# Swapping side chains on a minibinder for a SnoaL-like domain

The surface covered by this binder was mostly a stretch of β-strands, bordered by loops and a helix, with hydrophobic and aromatic side chains lying among charged ones. It belonged to a SnoaL-like domain-containing protein from Gammaproteobacteria, and the binder was a helical miniprotein of 64 residues.

Target sequence: MLNVLFDNYIEAVIEKSPSKLASLFCDDGILKLPFRTGRPIIEGNSNILEHYLASFGQAPLVFVSIEDVEIYDTADCDTFIIEYRLNGKTLPEKRGFYCLYINVFKVKNGKIKELHDYEDVLNRELILLNN

Starting binder: MTLEEYVDEIIEFVKKASAEEIVELFEEDPTLMELVQAYFQYKRFKAEGKSIEEFEEFLLKKFQ

Modelled complex:
């Protein structure tokens, strides 16, 4: 179940599809971005959709593949930690890059109840400066 | 504590840390942001085939 959910999550990210990505969350789902300024917490499926619409519309990059996936179970049987690397290309230059992630997934009924998305924002800034 | 001792402690910790440990530490104490960033920086150096000595030099420059 987690493997299918995570595969669908990554597929939606690679496709840059805000609607697919938001559809993986519970109606009352929660997205936390601990490494973004203000450490925002976004509550509710519609607010999560709006977040992804804004972020995918502004990001001058695409992700093309994933590697180095490590999955950690936790004491809570519905909570998983996944470390991974996304490989991508800048737009429009198509320069290769990668980003490292740690996600905390809290799953309910096959959907994301809560996601904490630890994204390596310093690496993204360096990639943008080198454009 | 000297700069070199501080950097050595960071290196010894991030070499052995798991993603679970990093998340648990940060969520318990968000002032540990620099340690979590060092974890990501270490993973990046490894992914690029850089040596531990290169990582040490990077940290020394960052914190001086």
């Amino acid at each position: 179940m987690l493997n299918v959910l995570f595969d669908n999550y990554i597929e939606a990210v690679i496709e840059k599809s805000p609607s697919k990505l938001a559809s993986l969350f519970c109606d009352d789902g929660i997205l936390k971005l601990p490494f973004r300024t203000g450490r925002p917490i976004i509550e509710g499926n519609s607010n999560i959709l709006e977040h992804y619409l804004a972020s995918f519309g502004q990001a001058p990059l695409v992700f093309v593949s994933i590697e180095d996936v490590e999955i950690y179970d936790t004491a809570d049987c519905d909570t998983f930690i996944i470390e991974y690397r996304l490989n991508g290309k800048t737009l429009p230059e198509k320069r290769g890059f990668y980003c490292l992630y740690i996600n905390v997934f809290k799953v309910k009924n096959g959907k994301i109840k809560e996601l904490h998305d630890y994204e390596d924002v310093l690496n993204r800034e360096l990639i943008l400066l080198n454009n | 504590m000297t700069l070199e001792e501080y950097v050595d402690e960071i290196i010894e910790f991030v070499k052995k840390a798991s993603a679970e440990e990093i998340v648990e530490l940060f969520e318990e104490d968000p002032t540990l942001m620099e340690l979590v960033q060092a974890y990501f920086q270490y993973k990046r150096f490894k992914a690029e085939g850089k040596s531990i000595e290169e990582f040490e030099e990077f940290l020394l420059k960052k914190f001086q």

Every structure and binding verdict here came from computation rather than experiment.

At the start, the binder's second helix lay against target Y72, I81, I102 and Y118, while its third reached target F35, E83, Y98, L100 and D120. A script chose the swaps, and each design was built on and compared with the incumbent, the best binder so far.

## Design 1: A to M at position 19, F to I at 26, Y to N at 39

Binding with these swaps was predicted to worsen. Binder A19 had nestled against target Y72, E83 and I102, binder F26 against target P34, F35 and Y118, and binder Y39 had hydrogen-bonded to target E83. The variant could not be placed reliably, so crowding at 19 and the loss of either ring were all possible causes.

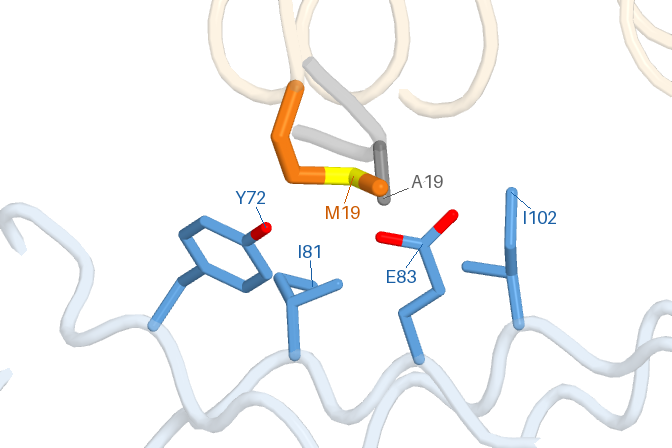
A to M at position 19 near target Y72, I81, E83 and I102, with the old side chain gray, the new one orange and target residues blue. Throughout, dashed lines are the polar contacts of just the one model drawn; some don't hold up in repeat predictions, and the text doesn't count them.

## Design 2: A to M at position 19, F to Q at 26

The predicted effect of this pair on affinity was strongly detrimental, and no dependable complex emerged. Polar glutamine probably made a poor substitute for a ring among the target's proline and aromatics, though methionine again shared the suspicion.

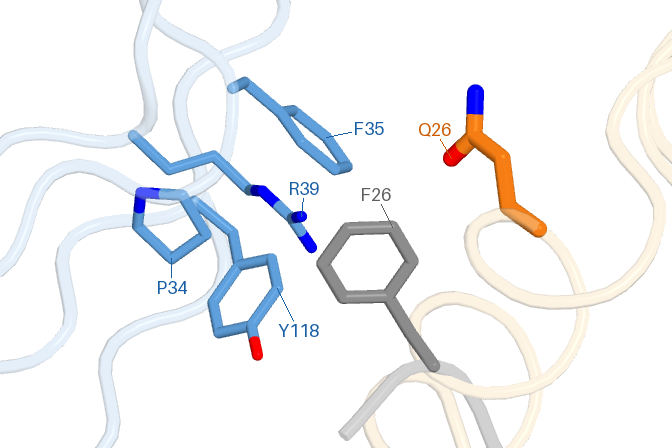
F to Q at position 26, laid onto the earlier pose, with target P34, F35 and Y118.

## Design 3: F to R at position 40

With this swap entered, predicted affinity fell sharply. Binder F40 had sat amid target F35, L100, Y101, I102, Y118 and D120. The arginine variant's pose was uncertain, but burying a charge in such a greasy site would likely be costly, even near an aspartate.

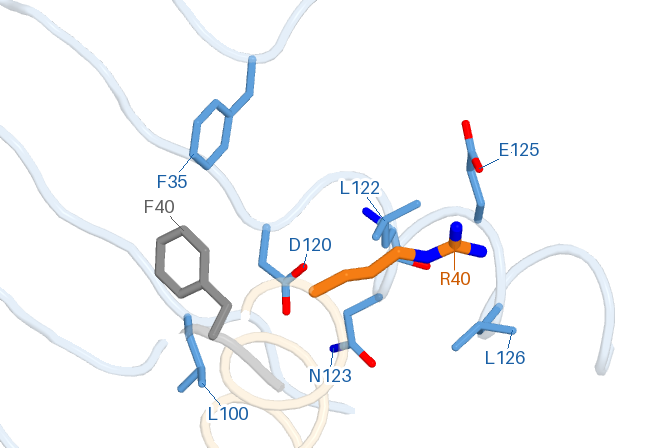
F to R at position 40, laid onto the earlier pose, near target F35, L100 and D120.

## Design 4: Q to N at position 37, F to Y at 40, E to A at 48

With these swaps in place, the binder was predicted to underperform the incumbent badly. Binder Q37 had touched target L122, and binder E48 had hydrogen-bonded to target Y98. Alanine could not make that bond, and tyrosine may have pushed a hydroxyl into hydrophobic surroundings. Without a trustworthy pose, the causes stayed tangled.

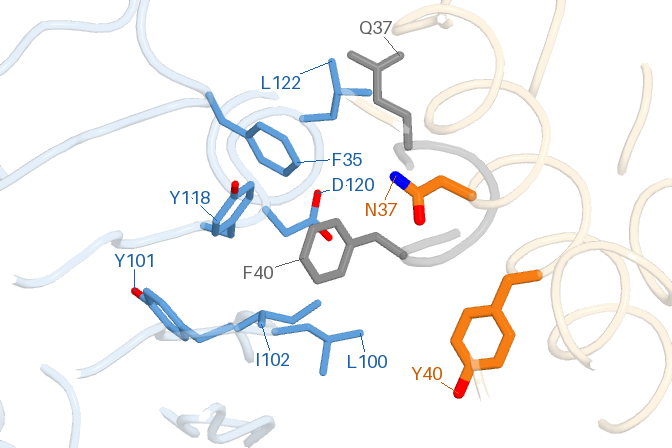
F to Y at position 40 and Q to N at 37, laid onto the earlier pose, with target F35, L100, I102 and L122.

## Design 5: E to K at position 20

The computed consequence of this swap for complex formation was a large gain. Binder E20 had only leaned on target I81. Lysine kept that contact, lay along target Y72 and hydrogen-bonded to the backbone of target D73. Its long chain and positive tip plausibly suited this acidic edge, outweighing the contacts lost between binder A19 and target Y72 and between binder F26 and target F35. This design became the incumbent.

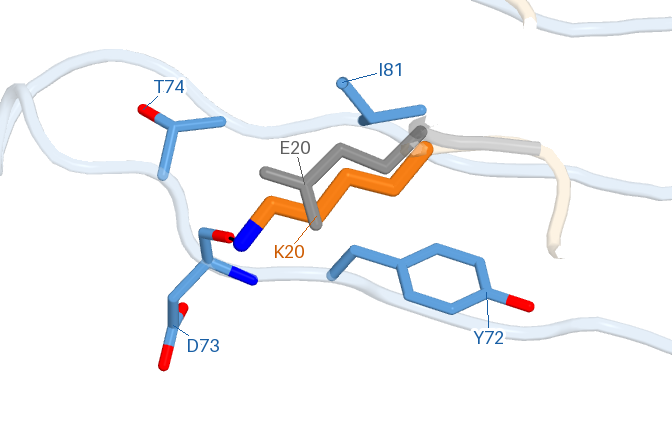
E to K at position 20 beside target Y72, D73, T74 and I81.

## Design 6: M to W at position 33, Q to Y at 37, R to K at 44

This variant's modelled grip on the target was far looser. Binder M33 had rested on target F35, whereas tryptophan merely grazed target R39, and the new tyrosine only brushed target L122. Lysine preserved the salt bridge to target D120 but touched target L100 instead of N123. Binder A47 and E48 also let go of target Y98. The larger rings apparently added little useful packing.

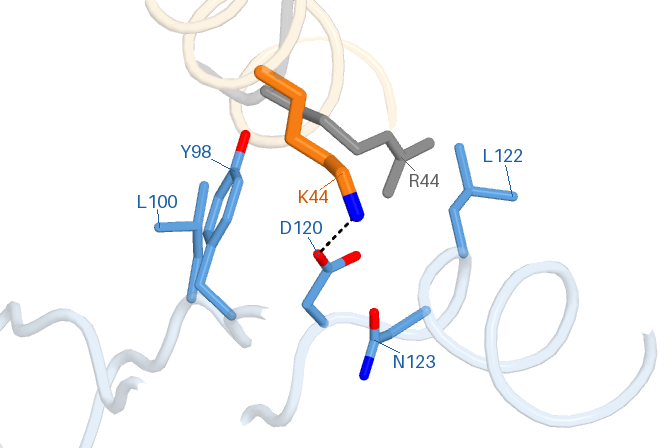
R to K at position 44 among target Y98, L100, D120 and N123.

## Design 7: E to V at position 24, E to A at 27

Binding with this pair was expected to worsen greatly. Binder E24 had hardly reached the target, but binder E27 had hydrogen-bonded to target H116 and Y118. Neither replacement held a lasting contact, and binder V23 shifted from target I102 toward I81 and V104. Losing the hydrogen bonds seemed the likelier cause.

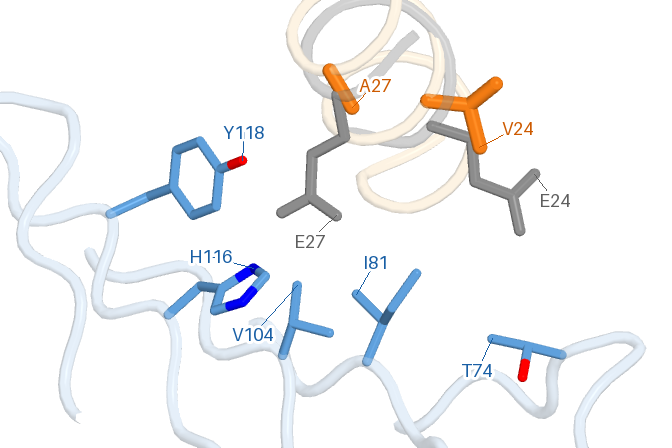
E to A at position 27 and E to V at 24, with target T74, I81, H116 and Y118.

## Design 8: A to R at position 47

The effect on computed affinity was severely detrimental. Binder A47 had lain against target Y98, and arginine left the complex without a convincing arrangement. Its bulk, or repulsion from nearby target R85, may have been responsible.

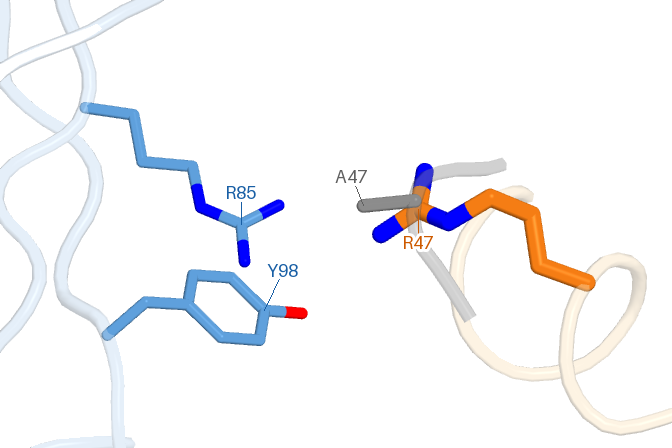
A to R at position 47, laid onto the earlier pose, beside target R85 and Y98.

## Design 9: S to R at position 18, A to I at 47, E to V at 48

After these swaps, predicted affinity dropped steeply. Binder S18 had touched target Y72, while binder A47 and E48 had both met target Y98. The new contacts could not be trusted, but valine could not replace the glutamate's hydrogen bond, and isoleucine may have crowded the ring.

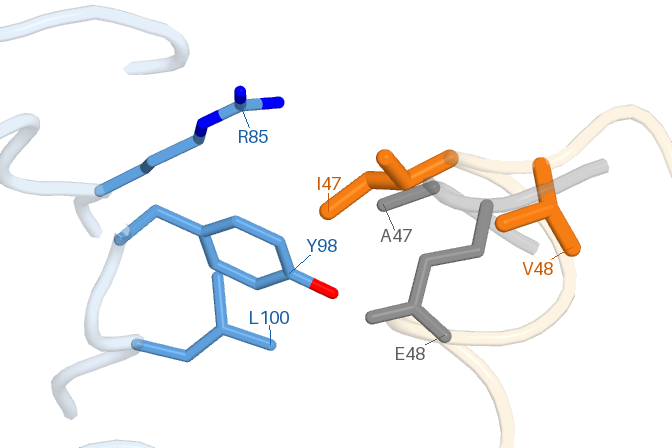
A to I at position 47 and E to V at 48 near target R85, Y98 and L100.

## Design 10: A to I at position 19, V to A at 23, Y to W at 39

With this trio in place, the binder was predicted to trail the incumbent by a wide margin and had no settled pose. All three original residues had packed against target I102. Reshuffling their volumes probably spoiled a close fit, and tryptophan lacked the hydroxyl that binder Y39 had offered target E83.

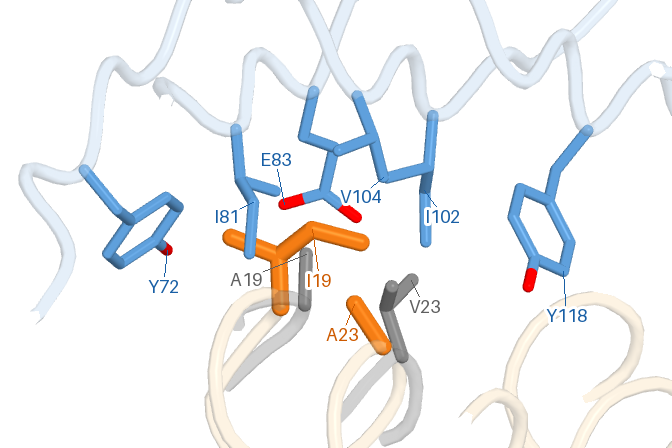
A to I at position 19 and V to A at 23, laid onto the earlier pose, near target E83, I102 and Y118.

## Design 11: E to F at position 24, F to Y at 26, E to Y at 27

For complex formation, these swaps meant a large predicted loss. The rings at 24 and 27 found no stable partners, and the tyrosine at 26 only skimmed target Y118, on which phenylalanine had rested. Binder A19 and V23 gained contacts, but these apparently could not offset the missing hydrogen bonds from binder E27 to target H116 and Y118.

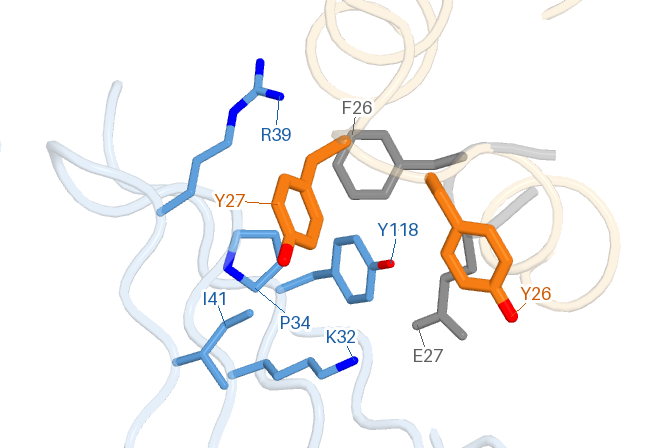
E to Y at position 27 and F to Y at 26, with the old binder laid onto the new pose, near target P34, R39 and Y118.

## Design 12: S to T at position 18, F to M at 40

This variant's predicted grip was tighter than the incumbent's. Threonine touched target Y72 as serine had. Methionine, flexible and nonpolar, kept target F35, L100, Y101 and I102 but gave up Y118 and D120, while binder M33 picked up target R39. These contacts did not clearly explain the gain. Both swaps were carried forward.

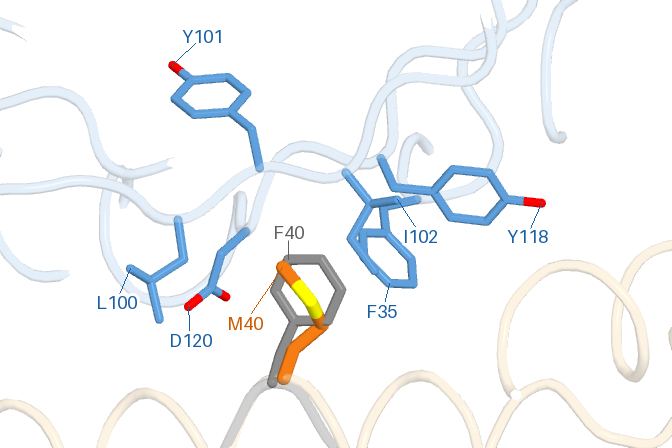
F to M at position 40 amid target F35, L100, Y101, I102, Y118 and D120.

## Design 13: V to A at position 23, E to M at 27

Binding with these swaps was computed to worsen markedly, with no credible pose. Binder V23 had covered target I102 and Y118, and alanine probably left a gap. Methionine, meanwhile, could not reproduce the glutamate's hydrogen bonds to target H116 and Y118.

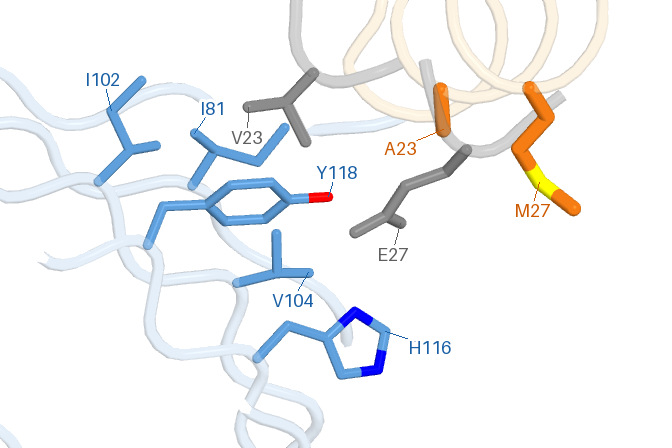
E to M at position 27 and V to A at 23, laid onto the earlier pose, with target I102, H116 and Y118.

## Design 14: Q to H at position 37, M to F at 40, A to R at 47

The expected effect on affinity was heavily detrimental, and the binder's placement was unresolved. In the incumbent, binder Q37 and M40 touched target F35, and binder A47 touched target Y98. Phenylalanine had fitted at 40 before, whereas arginine at 47 had already fared badly alone, making it the more plausible suspect of the two.

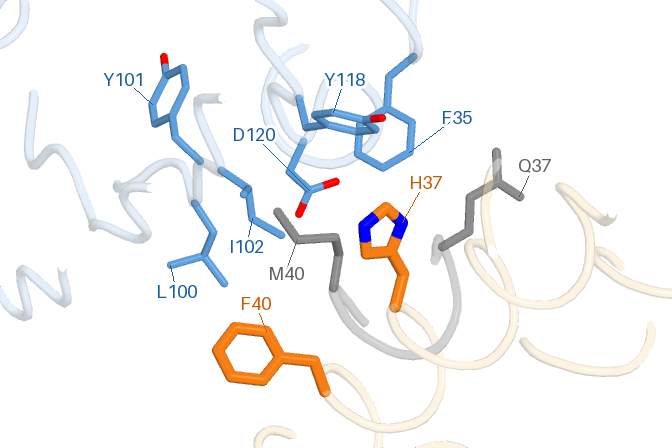
M to F at position 40 and Q to H at 37, laid onto the earlier pose, near target F35, L100 and Y118.

## Design 15: Q to H at position 37

With this swap alone, predicted affinity was much reduced and the pose again uncertain. A rigid imidazole perhaps could not settle beside target F35 as flexible glutamine had, although that modest contact hardly explained so large a drop. Histidine could therefore have contributed in design 14 too.

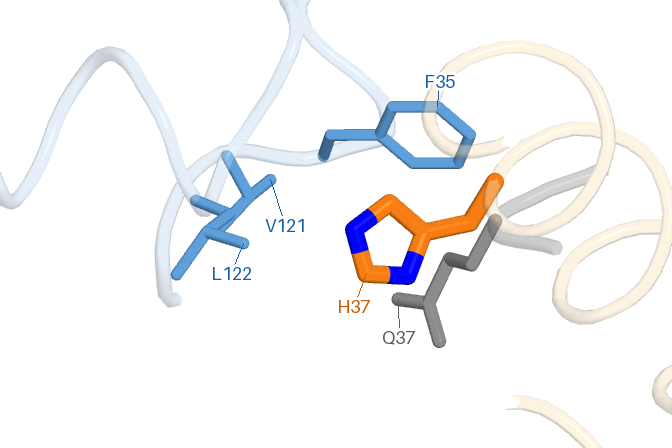
Q to H at position 37 beside target F35, V121 and L122.

## Design 16: Y to K at position 6, K to E at 20, E to A at 54

With these swaps in place, the binder was modelled to fall far short of the incumbent. Binder positions 6 and 54 stayed off the interface. Glutamate at 20 still touched target Y72 and I81 but lost the backbone hydrogen bond to target D73, and binder R44 lost its salt bridge to target D120. This agreed with design 5, though the distant swaps might have disturbed the fold.

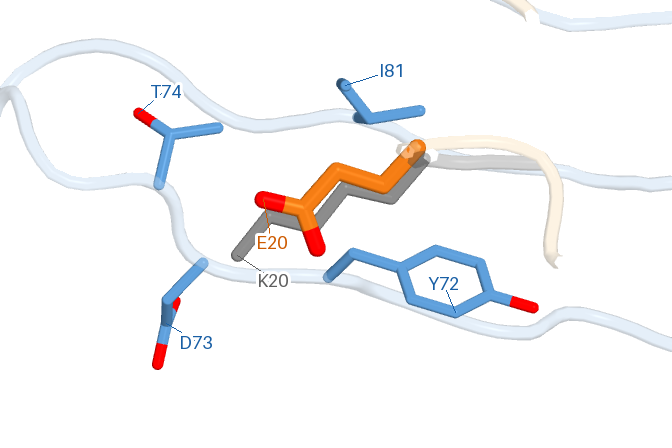
K to E at position 20 beside target Y72, D73, T74 and I81.

## Design 17: F to Y at position 26, M to F at 40, F to L at 55

The predicted consequence for complex formation was a gain. Tyrosine at 26 kept target Y118 and exchanged target R39 for F35. Phenylalanine at 40 retained methionine's partners and added target Y118, E119 and D120, while position 55 remained out of contact. Binder Q41 now hydrogen-bonded to target D120 and joined binder Q37 against target L122, although binder M33, V36 and A47 shed contacts. Fuller packing plausibly helped, but no swap could be credited alone. All three were kept.

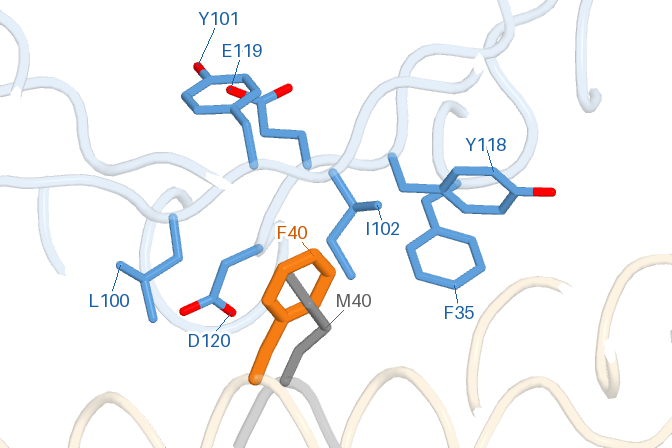
M to F at position 40 amid target F35, L100, Y101, I102, Y118, E119 and D120.

## The resulting binder

Design 17 was the overall best, with a confidently modelled interface and far better predicted binding than the start. It carried S to T at position 18, E to K at 20, F to Y at 26 and F to L at 55, with position 40 back at phenylalanine.

Final binder: MTLEEYVDEIIEFVKKATAKEIVELYEEDPTLMELVQAYFQYKRFKAEGKSIEELEEFLLKKFQ

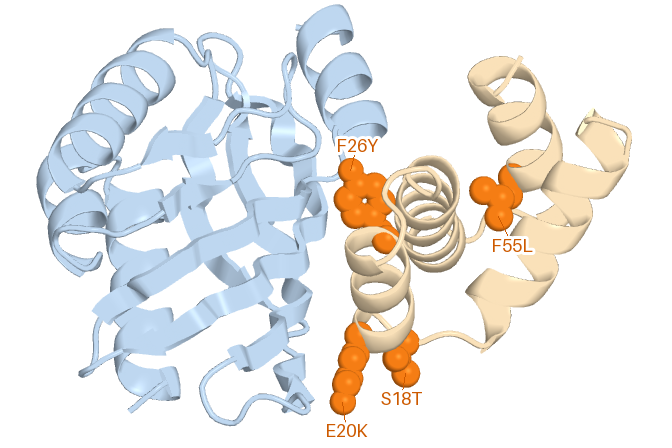
The whole final complex, with the target pale blue, the binder pale orange and side chains that differ from the start as orange spheres.

## What the target wanted

The predictions favored a nonpolar side chain, phenylalanine or methionine, at binder position 40, facing target F35, L100 and I102. Around it they favored alanine at 19, valine at 23 and an aromatic ring at 26, though these were only tested alongside other swaps.

At the rim, the best-supported preference was lysine at binder position 20, reaching the backbone of target D73. The best models also kept binder E27 bonded to target H116 and Y118, binder Y39 and K43 to target E83, binder R44 to target D120, and binder E48 to target Y98.

The predictions argued against arginine at 40 or 47 and histidine at 37, each of which fared badly alone. Less directly, they discouraged enlarging position 19, shrinking 23, or trading the glutamates at 27 and 48 for side chains that lost their hydrogen bonds.